# A nanobody interface on nicotinate-nucleotide adenylyltransferase

An aspartate projects from a helix of nicotinate-nucleotide adenylyltransferase, an enzyme of NAD biosynthesis, at the site considered here. The binder is a nanobody (VHH). None of the designs has been made or assayed, and all structures and binding effects are computed.

Target sequence: MRAVYPGSFNPPTIGHIAIVNSAIDHFGISELHLAISTVALGKEKLTVPSVADRVEILRRSLNQIPEASVLETRKQLIADIAEGYDLVILGADKWAQLHDLAFYKDQEHMTQCLRRLPKLAVAPRDGIAVPQEILLTVPEEINSISSSQVRRGKFEWMTKEAYEIGKDRGFWGIS

Starting nanobody: DVQLQASGGGSVQAGGSLRLSCVASQNISSFFGMGWYRQVPGSQRERVALIYRERIQYAGSVEGRFTISRDNAKNSIYLQMNNLKPEDSAVYYCRATYFYPYWGQGTQVTVSS

A model of the two together, with the target as the first chain:
């Protein structure tokens, strides 16, 4: 089984790692790509950390997970990123994006994209409703972990590698 | 901080059996998944057997020959390997996960023709 997990990973968190391991174990995934888009929808000219920095840091954060690797892609839509995979793994932000018409040309475009999706697995997040049949079982402690909270000072939620590199290079406001 | 100690590797003739053991430094009932991987030189580690919550999964190449089990009281998982083949020769690693994967040191299994 080949799977893809699109996200910004800005920074990678212990929540992302738990989702990766839970998905690998649950579905028997042999190849899991964590996909970072080099052309982010709605985000232009972001420079720190750059896409290249995030790719490097994510790769280091995955060094203990043999099934997992990082994919750079120019694709922006989840349906395009997921093309050719058996499974797509979504966090809460990508789950919201998937159903947000603002990311599509129109309703017909969104409907066509949703129809192209392979099997879905969605990581839980506190306060987000997800159909039970696609809900990924993860450790409950991670339901409140987010990259946005890390960027606001919850540095204990970062991967060790992201914290060390981020501190050294001045990313994410680590002092 | 989780330490895993794997043991029970060795040399055996084809058709033989070995039992691998992996002892954890803390209570294994708190882990989401525990399992065995193997690696031959020049290749990635590949999954052999996994206990994930209440389910057991095997690689197709070992199904019916290998049995994974755990003993929560001894903080241990085991891999019983029967009818061993030369292609089963590898370094075997135990793994445990909650948030992070924790890896044991490898134990060598060598199966001669």
């Amino acid at each position: 089984m080949r799977a893809v997990y699109p996200g910004s990973f800005n920074p990678p968190t212990i929540g992302h790692i738990a989702i990766v391991n839970s998905a690998i174990d649950h579905f028997g995934i042999s190849e899991l790509h964590l996909a970072i888009s080099t052309v982010a929808l709605g985000k232009e000219k972001l420079t720190v950390p750059s896409v290249a920095d995030r790719v490097e840091i994510l790769r280091r954060s995955l060094n203990q997970i043999p099934e997992a690797s990082v994919l750079e892609t120019r694709k922006q839509l989840i349906a395009d990123i997921a093309e050719g995979y058996d499974l797509v793994i979504l966090g809460a932000d990508k789950w919201a994006q998937l159903h947000d018409l603002a990311f599509y040309k129109d309703q017909e475009h969104m409907t066509q994209c949703l129809r192209r999706l392979p099997k879905l697995a969605v990581a839980p997040r506190d306060g987000i409703a997800v159909p039970q049949e696609i809900l990924l079982t993860v450790p409950e402690e991670i339901n409140s972990i987010s990259s946005s909270q890390v960027r606001r000072g919850k540095f204990e939620w970062m991967t060790k590698e992201a914290y060390e590199i981020g501190k050294d290079r001045g990313f994410w406001g680590i002092s | 901080d989780v330490q895993l100690q794997a043991s029970g590797g060795g040399s055996v003739q084809a058709g033989g059996s070995l039992r691998l053991s992996c002892v954890a430094s803390q209570n294994i009932s708190s882990f989401f998944g525990m399992g065995w991987y193997r690696q031959v030189p020049g290749s990635q580690r590949e999954r052999v057997a996994l206990i994930y919550r209440e389910r057991i999964q095997y690689a197709g190449s070992v199904e019916g020959r290998f049995t994974i089990s755990r003993d929560n009281a001894k903080n241990s998982i085991y891999l019983q390997m029967n009818n061993l083949k030369p292609e089963d020769s590898a370094v075997y690693y135990c793994r445990a996960t909650y948030f992070y994967p924790y890896w044991g040191q490898g134990t060598q299994v060598t199966v001669s023709s």

Numbering runs sequentially along each chain and follows no antibody scheme. The aspartate is target D25, which shares its helical stretch with I14, I17, A18, N21 and H26. The site also takes in target residues Q64 to E67, met largely by the nanobody framework, and T137 to I142, met by the CDR loops. Each mutant carries one swap in the binder and is compared with the baseline, the best design up to that point.

## The aspartate and the neighboring threonine loop

F32L, in CDR1, leaves predicted binding essentially unchanged. The binder's phenylalanine lies along target T137, V138 and P139, whereas the smaller leucine reaches only P139. Elsewhere, binder R55 gains a hydrogen bond to the backbone of target H26. The ring's wider coverage seems to offer little net advantage, but the swap brings no benefit either, and F32 stays.

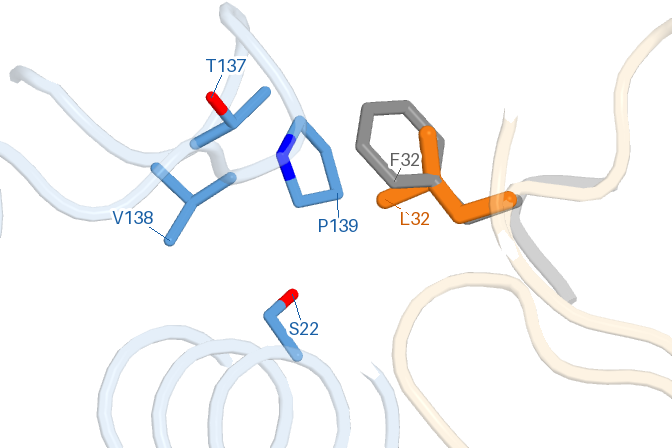
F32L beside target S22, T137, V138 and P139, with the old side chain in gray, the new one in orange and target residues in blue. Here and below, any dashes link polar atoms that lie close in one sampled model; the description keeps to bonds found in a majority of the models.

R95N, in CDR3, is computed to be strongly unfavorable. The binder's arginine forms a salt bridge with target D25, and with asparagine in its place the nanobody cannot be positioned reliably. Asparagine is shorter and neutral, so the likely cause is loss of the reach and charge needed to pair with the carboxylate.

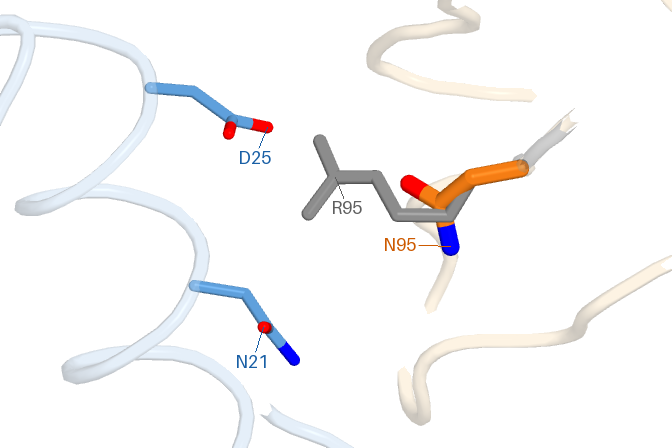
R95N laid onto the earlier design's pose, near target N21 and D25.

G33S, in CDR1, is predicted to strengthen binding. Glycine only grazes target D25, while serine donates a hydrogen bond to it. A small hydroxyl appears to suit this tight spot, giving the carboxylate another polar partner with little added bulk. S33 enters the baseline.

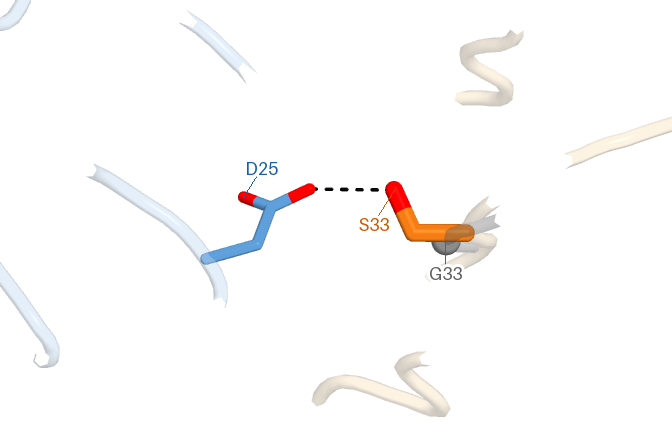
G33S next to target D25.

With Y52E, in CDR2, the modelled interface deteriorates sharply. The binder's tyrosine rests against target D25 and H26 and hydrogen-bonds to the backbone of T137. The glutamate mutant has no dependable binding geometry, so its contacts cannot be read. Removing the ring and bringing a negative charge close to D25 could both contribute.

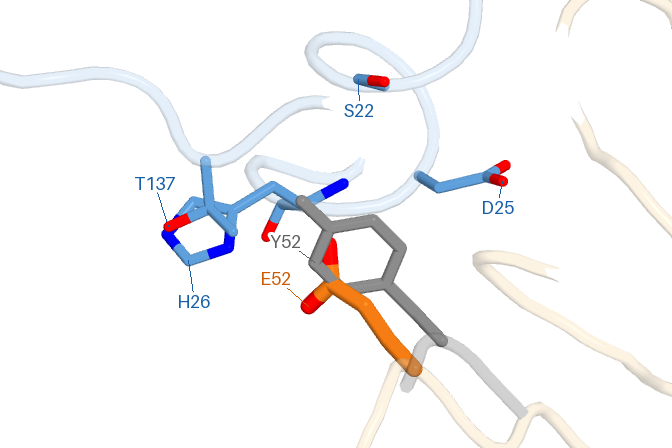
Y52E with target S22, D25, H26 and T137.

R95Y underperforms the baseline in silico by a wide margin. The salt bridge to target D25 is again forfeited, and the placement of the nanobody becomes uncertain. Tyrosine is long and can donate a hydrogen bond, which suggests that size and a neutral donor cannot stand in for arginine.

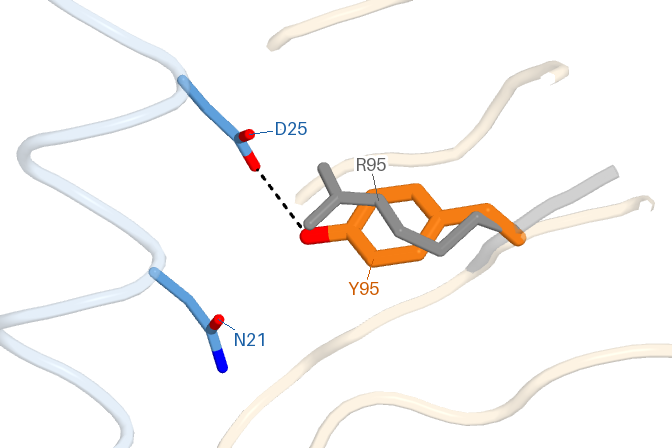
R95Y in the vicinity of target N21 and D25.

L50V, in CDR2, is computed to be about neutral. Valine touches target D25 just as leucine does, and binder Y52 picks up a contact with target S22. Either aliphatic side chain apparently provides enough cover here. The baseline keeps L50.

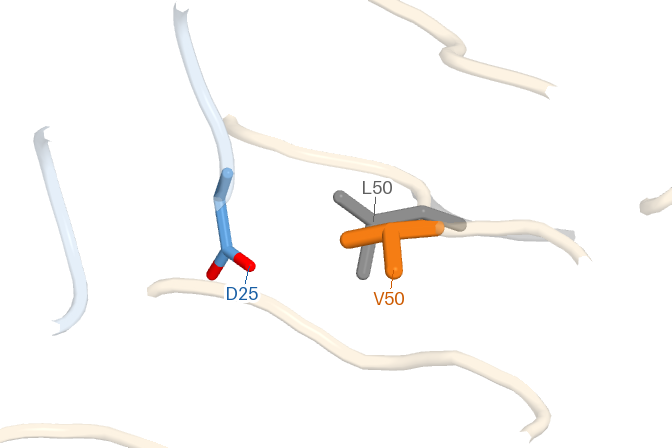
L50V against target D25.

## The hydrophobic patch and the CDR2 edge

Predicted binding is stronger with F99I, in CDR3. The binder's phenylalanine contacts target I14, P139, E141 and I142. Isoleucine keeps I14, P139 and I142, gives up E141 and reaches A18, while the backbone hydrogen bond to target N21 persists. A compact, branched side chain probably fits this mostly aliphatic patch better than a flat ring, exchanging a charged neighbor for a nonpolar one. I99 joins S33 in the baseline.

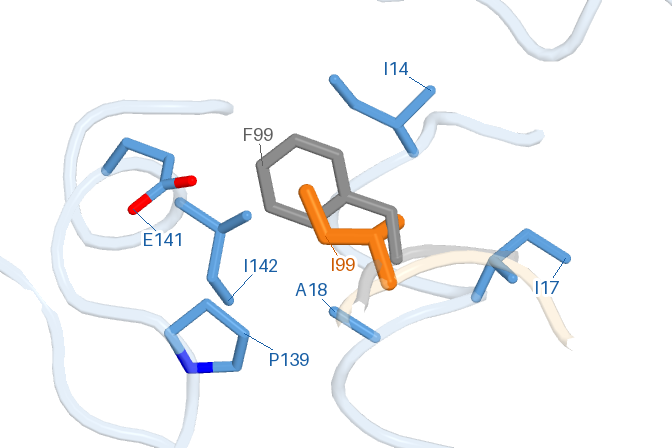
F99I among target I14, I17, A18, P139, E141 and I142.

R53S, in CDR2, is predicted to weaken binding severely. Arginine and serine each make only a glancing contact with target T137, so the local contacts do not explain the result. The differences lie elsewhere. Binder Y37, in the framework, loses its hold on target P66 and E67, including the hydrogen bond to E67. Binder R47 gains a hydrogen bond to the backbone of target D25, and Y52 gains one to the backbone of T137 along with a contact to S22. The nanobody may sit a little differently, at the framework's expense.

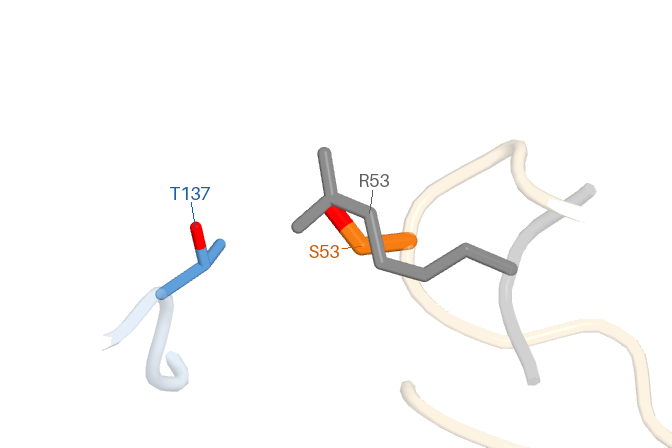
R53S beside target T137.

## The central helix and its CDR1 and CDR3 partners

R95F is computed to be unfavorable. The salt bridge to target D25 disappears and the nanobody adopts a different pose, with the phenylalanine against target Q107 and T111, outside the original site. The penalty is smaller than with asparagine or tyrosine, but it describes another arrangement and is no evidence that a ring suits D25.

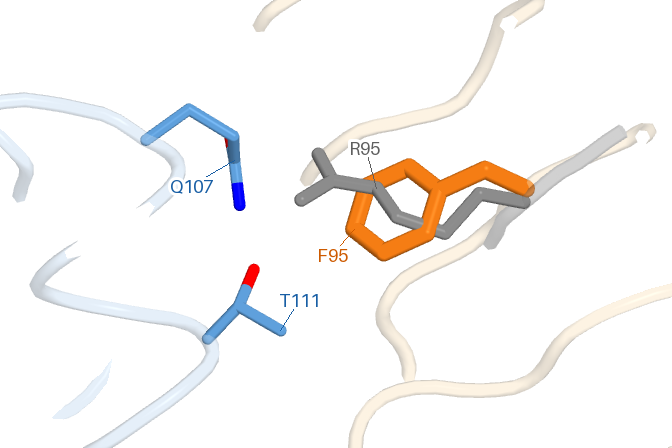
R95F with target Q107 and T111, the old binder laid onto the new pose.

Predicted binding is much weaker with S33F. The serine contacts target D25 and hydrogen-bonds to it, whereas phenylalanine spreads across S22, D25 and H26 without that bond. The pose shifts: binder Y37 leaves target P66 and E67 for a hydrogen bond to D25, and binder R47 gains bonds to the backbone of D25 and H26. The ring is probably too large for this space and displaces the nanobody. Touching more of the target is no advantage in this case.

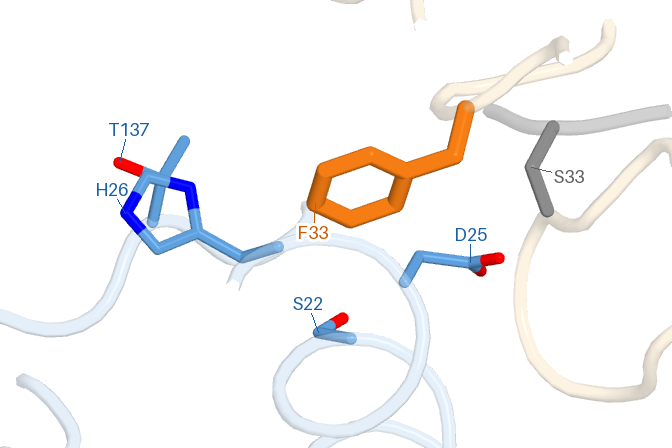
S33F amid target S22, D25, H26 and T137.

P101S, in CDR3, makes no appreciable difference in silico. The binder's proline leans on target Q64 and I65, while serine instead hydrogen-bonds to N21, and binder I99 adds a contact with target E141. The polar gain may roughly offset the lost packing. P101 is retained.

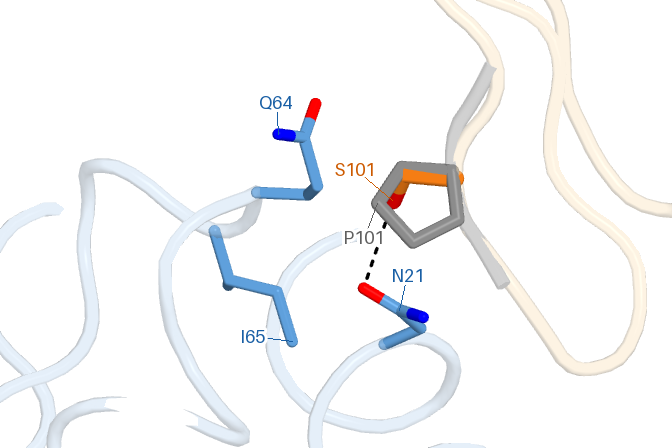
P101S near target N21, Q64 and I65.

## Polar contacts at the rim and center

The modelled interface deteriorates greatly with Y98F, in CDR3. Both rings lie against target P139 and E141, but only tyrosine can hydrogen-bond to E141. The neighboring binder residue I99 also loses its contact with P139. Because the swap removes only a hydroxyl, that group is the likely key, both as a partner for the glutamate and perhaps as a brace for the loop.

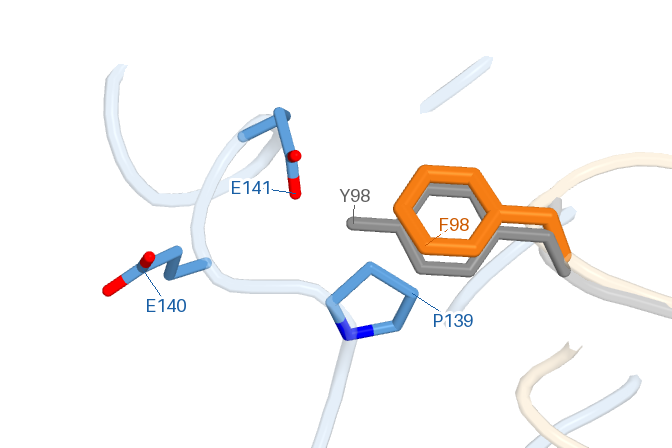
Y98F alongside target P139, E140 and E141.

R55Y, in CDR2, is predicted to weaken binding. The binder's arginine lies against target H26 and hydrogen-bonds to its backbone, while tyrosine makes no lasting contact with the target. A flexible arginine is well suited to reaching a backbone carbonyl near the end of a helix, and the stiffer aromatic side chain presumably cannot follow the same path.

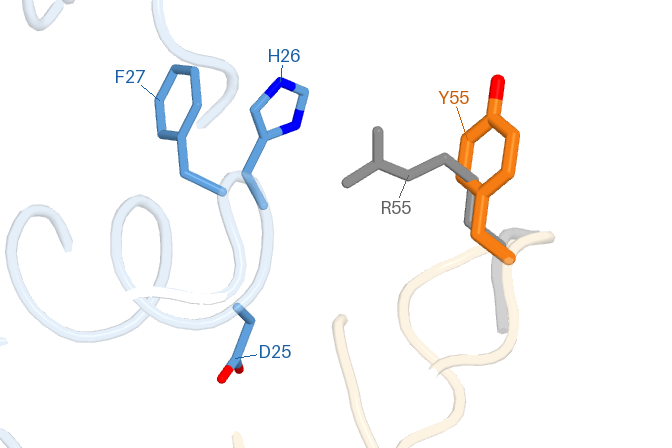
R55Y by target D25, H26 and F27.

R95N, now on the baseline containing S33 and I99, again underperforms heavily in silico. The asparagine finds no stable partner to replace the salt bridge with target D25. Losses spread across the interface: binder F32 parts from target T137, R45 parts from P66, and R47 loses its hydrogen bond to the backbone of G28. The two adopted swaps do not compensate, which suggests that the salt bridge helps hold the whole nanobody in register.

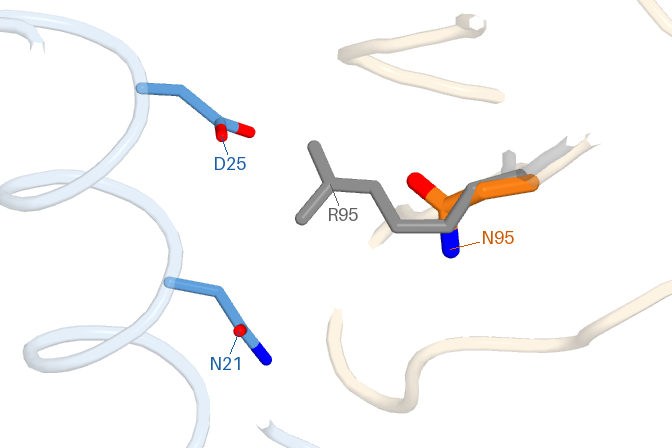
R95N with target N21 and D25.

Y52D is computed to be highly unfavorable. In the current baseline the tyrosine covers target D25 and H26, whereas aspartate merely brushes H26. Binder E54 gains contact and a hydrogen bond with target T137, and R47 bonds to the backbone of D25, but Y37 once more comes away from target P66 and E67. Both acidic replacements at position 52 thus fare poorly, though neither separates the cost of the charge from that of the missing ring.

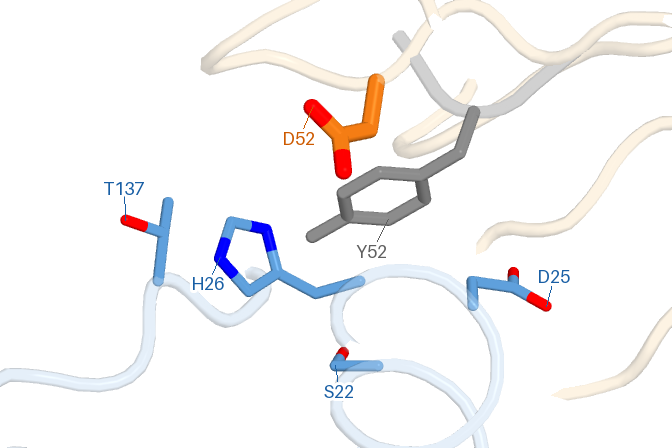
Y52D near target S22, D25, H26 and T137.

## The isoleucine face of the helix

Y100L, in CDR3, outperforms the baseline in silico. Tyrosine and leucine both sit against target I14 and I17. Elsewhere, binder R53 gains a hydrogen bond to target T137, and binder P101 loses contact with target I65. Leucine may match the two isoleucines better than a bulky ring whose hydroxyl has no evident partner on the target, although the unchanged local contacts leave the reason open. The swap is adopted.

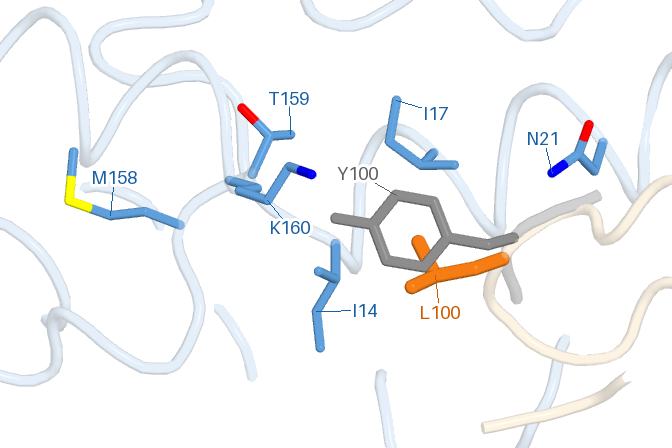
Y100L with target I14, I17, N21, M158, T159 and K160.

## The assembled interface

The best design overall is G33S/F99I/Y100L. Its predicted binding is far stronger than that of the starting nanobody, and its interface is modelled with confidence.

Final nanobody: DVQLQASGGGSVQAGGSLRLSCVASQNISSFFSMGWYRQVPGSQRERVALIYRERIQYAGSVEGRFTISRDNAKNSIYLQMNNLKPEDSAVYYCRATYILPYWGQGTQVTVSS

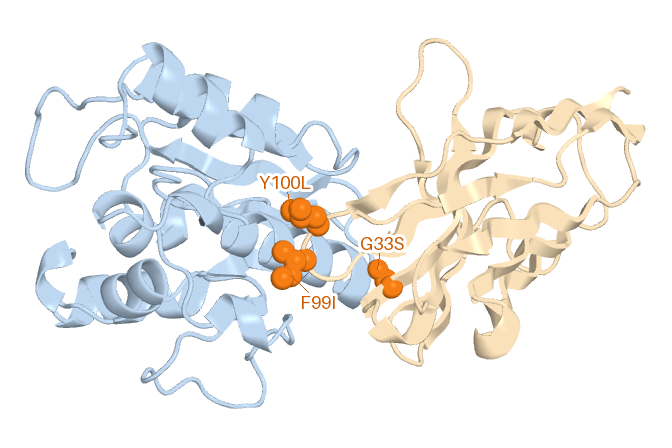
The final complex, with the target in pale blue, the binder in pale orange and the side chains that differ from the start as orange spheres.

The predictions favor a binder organized around target D25, with arginine at binder position 95 for the salt bridge and a small hydrogen-bond donor, serine, at 33. Tyrosine at 52 covers target D25 and H26, and arginine at 55 reaches the H26 backbone. Arginine is also preferred over serine at 53, for less obvious reasons.

On the nonpolar patch formed by target I14, I17, A18, P139 and I142, the models prefer branched aliphatic side chains, isoleucine at binder position 99 and leucine at 100, to the original rings. Position 98 calls for tyrosine, whose hydroxyl meets target E141. Positions 32, 50 and 101 tolerate the one alternative tried at each.

The predictions argue against a neutral residue at 95, bulk at 33, an acid at 52 and loss of the hydroxyl at 98. They also suggest preserving the framework contact between binder Y37 and target P66 and E67: Y37 itself is never swapped, but that contact is lost in several of the poorest mutants.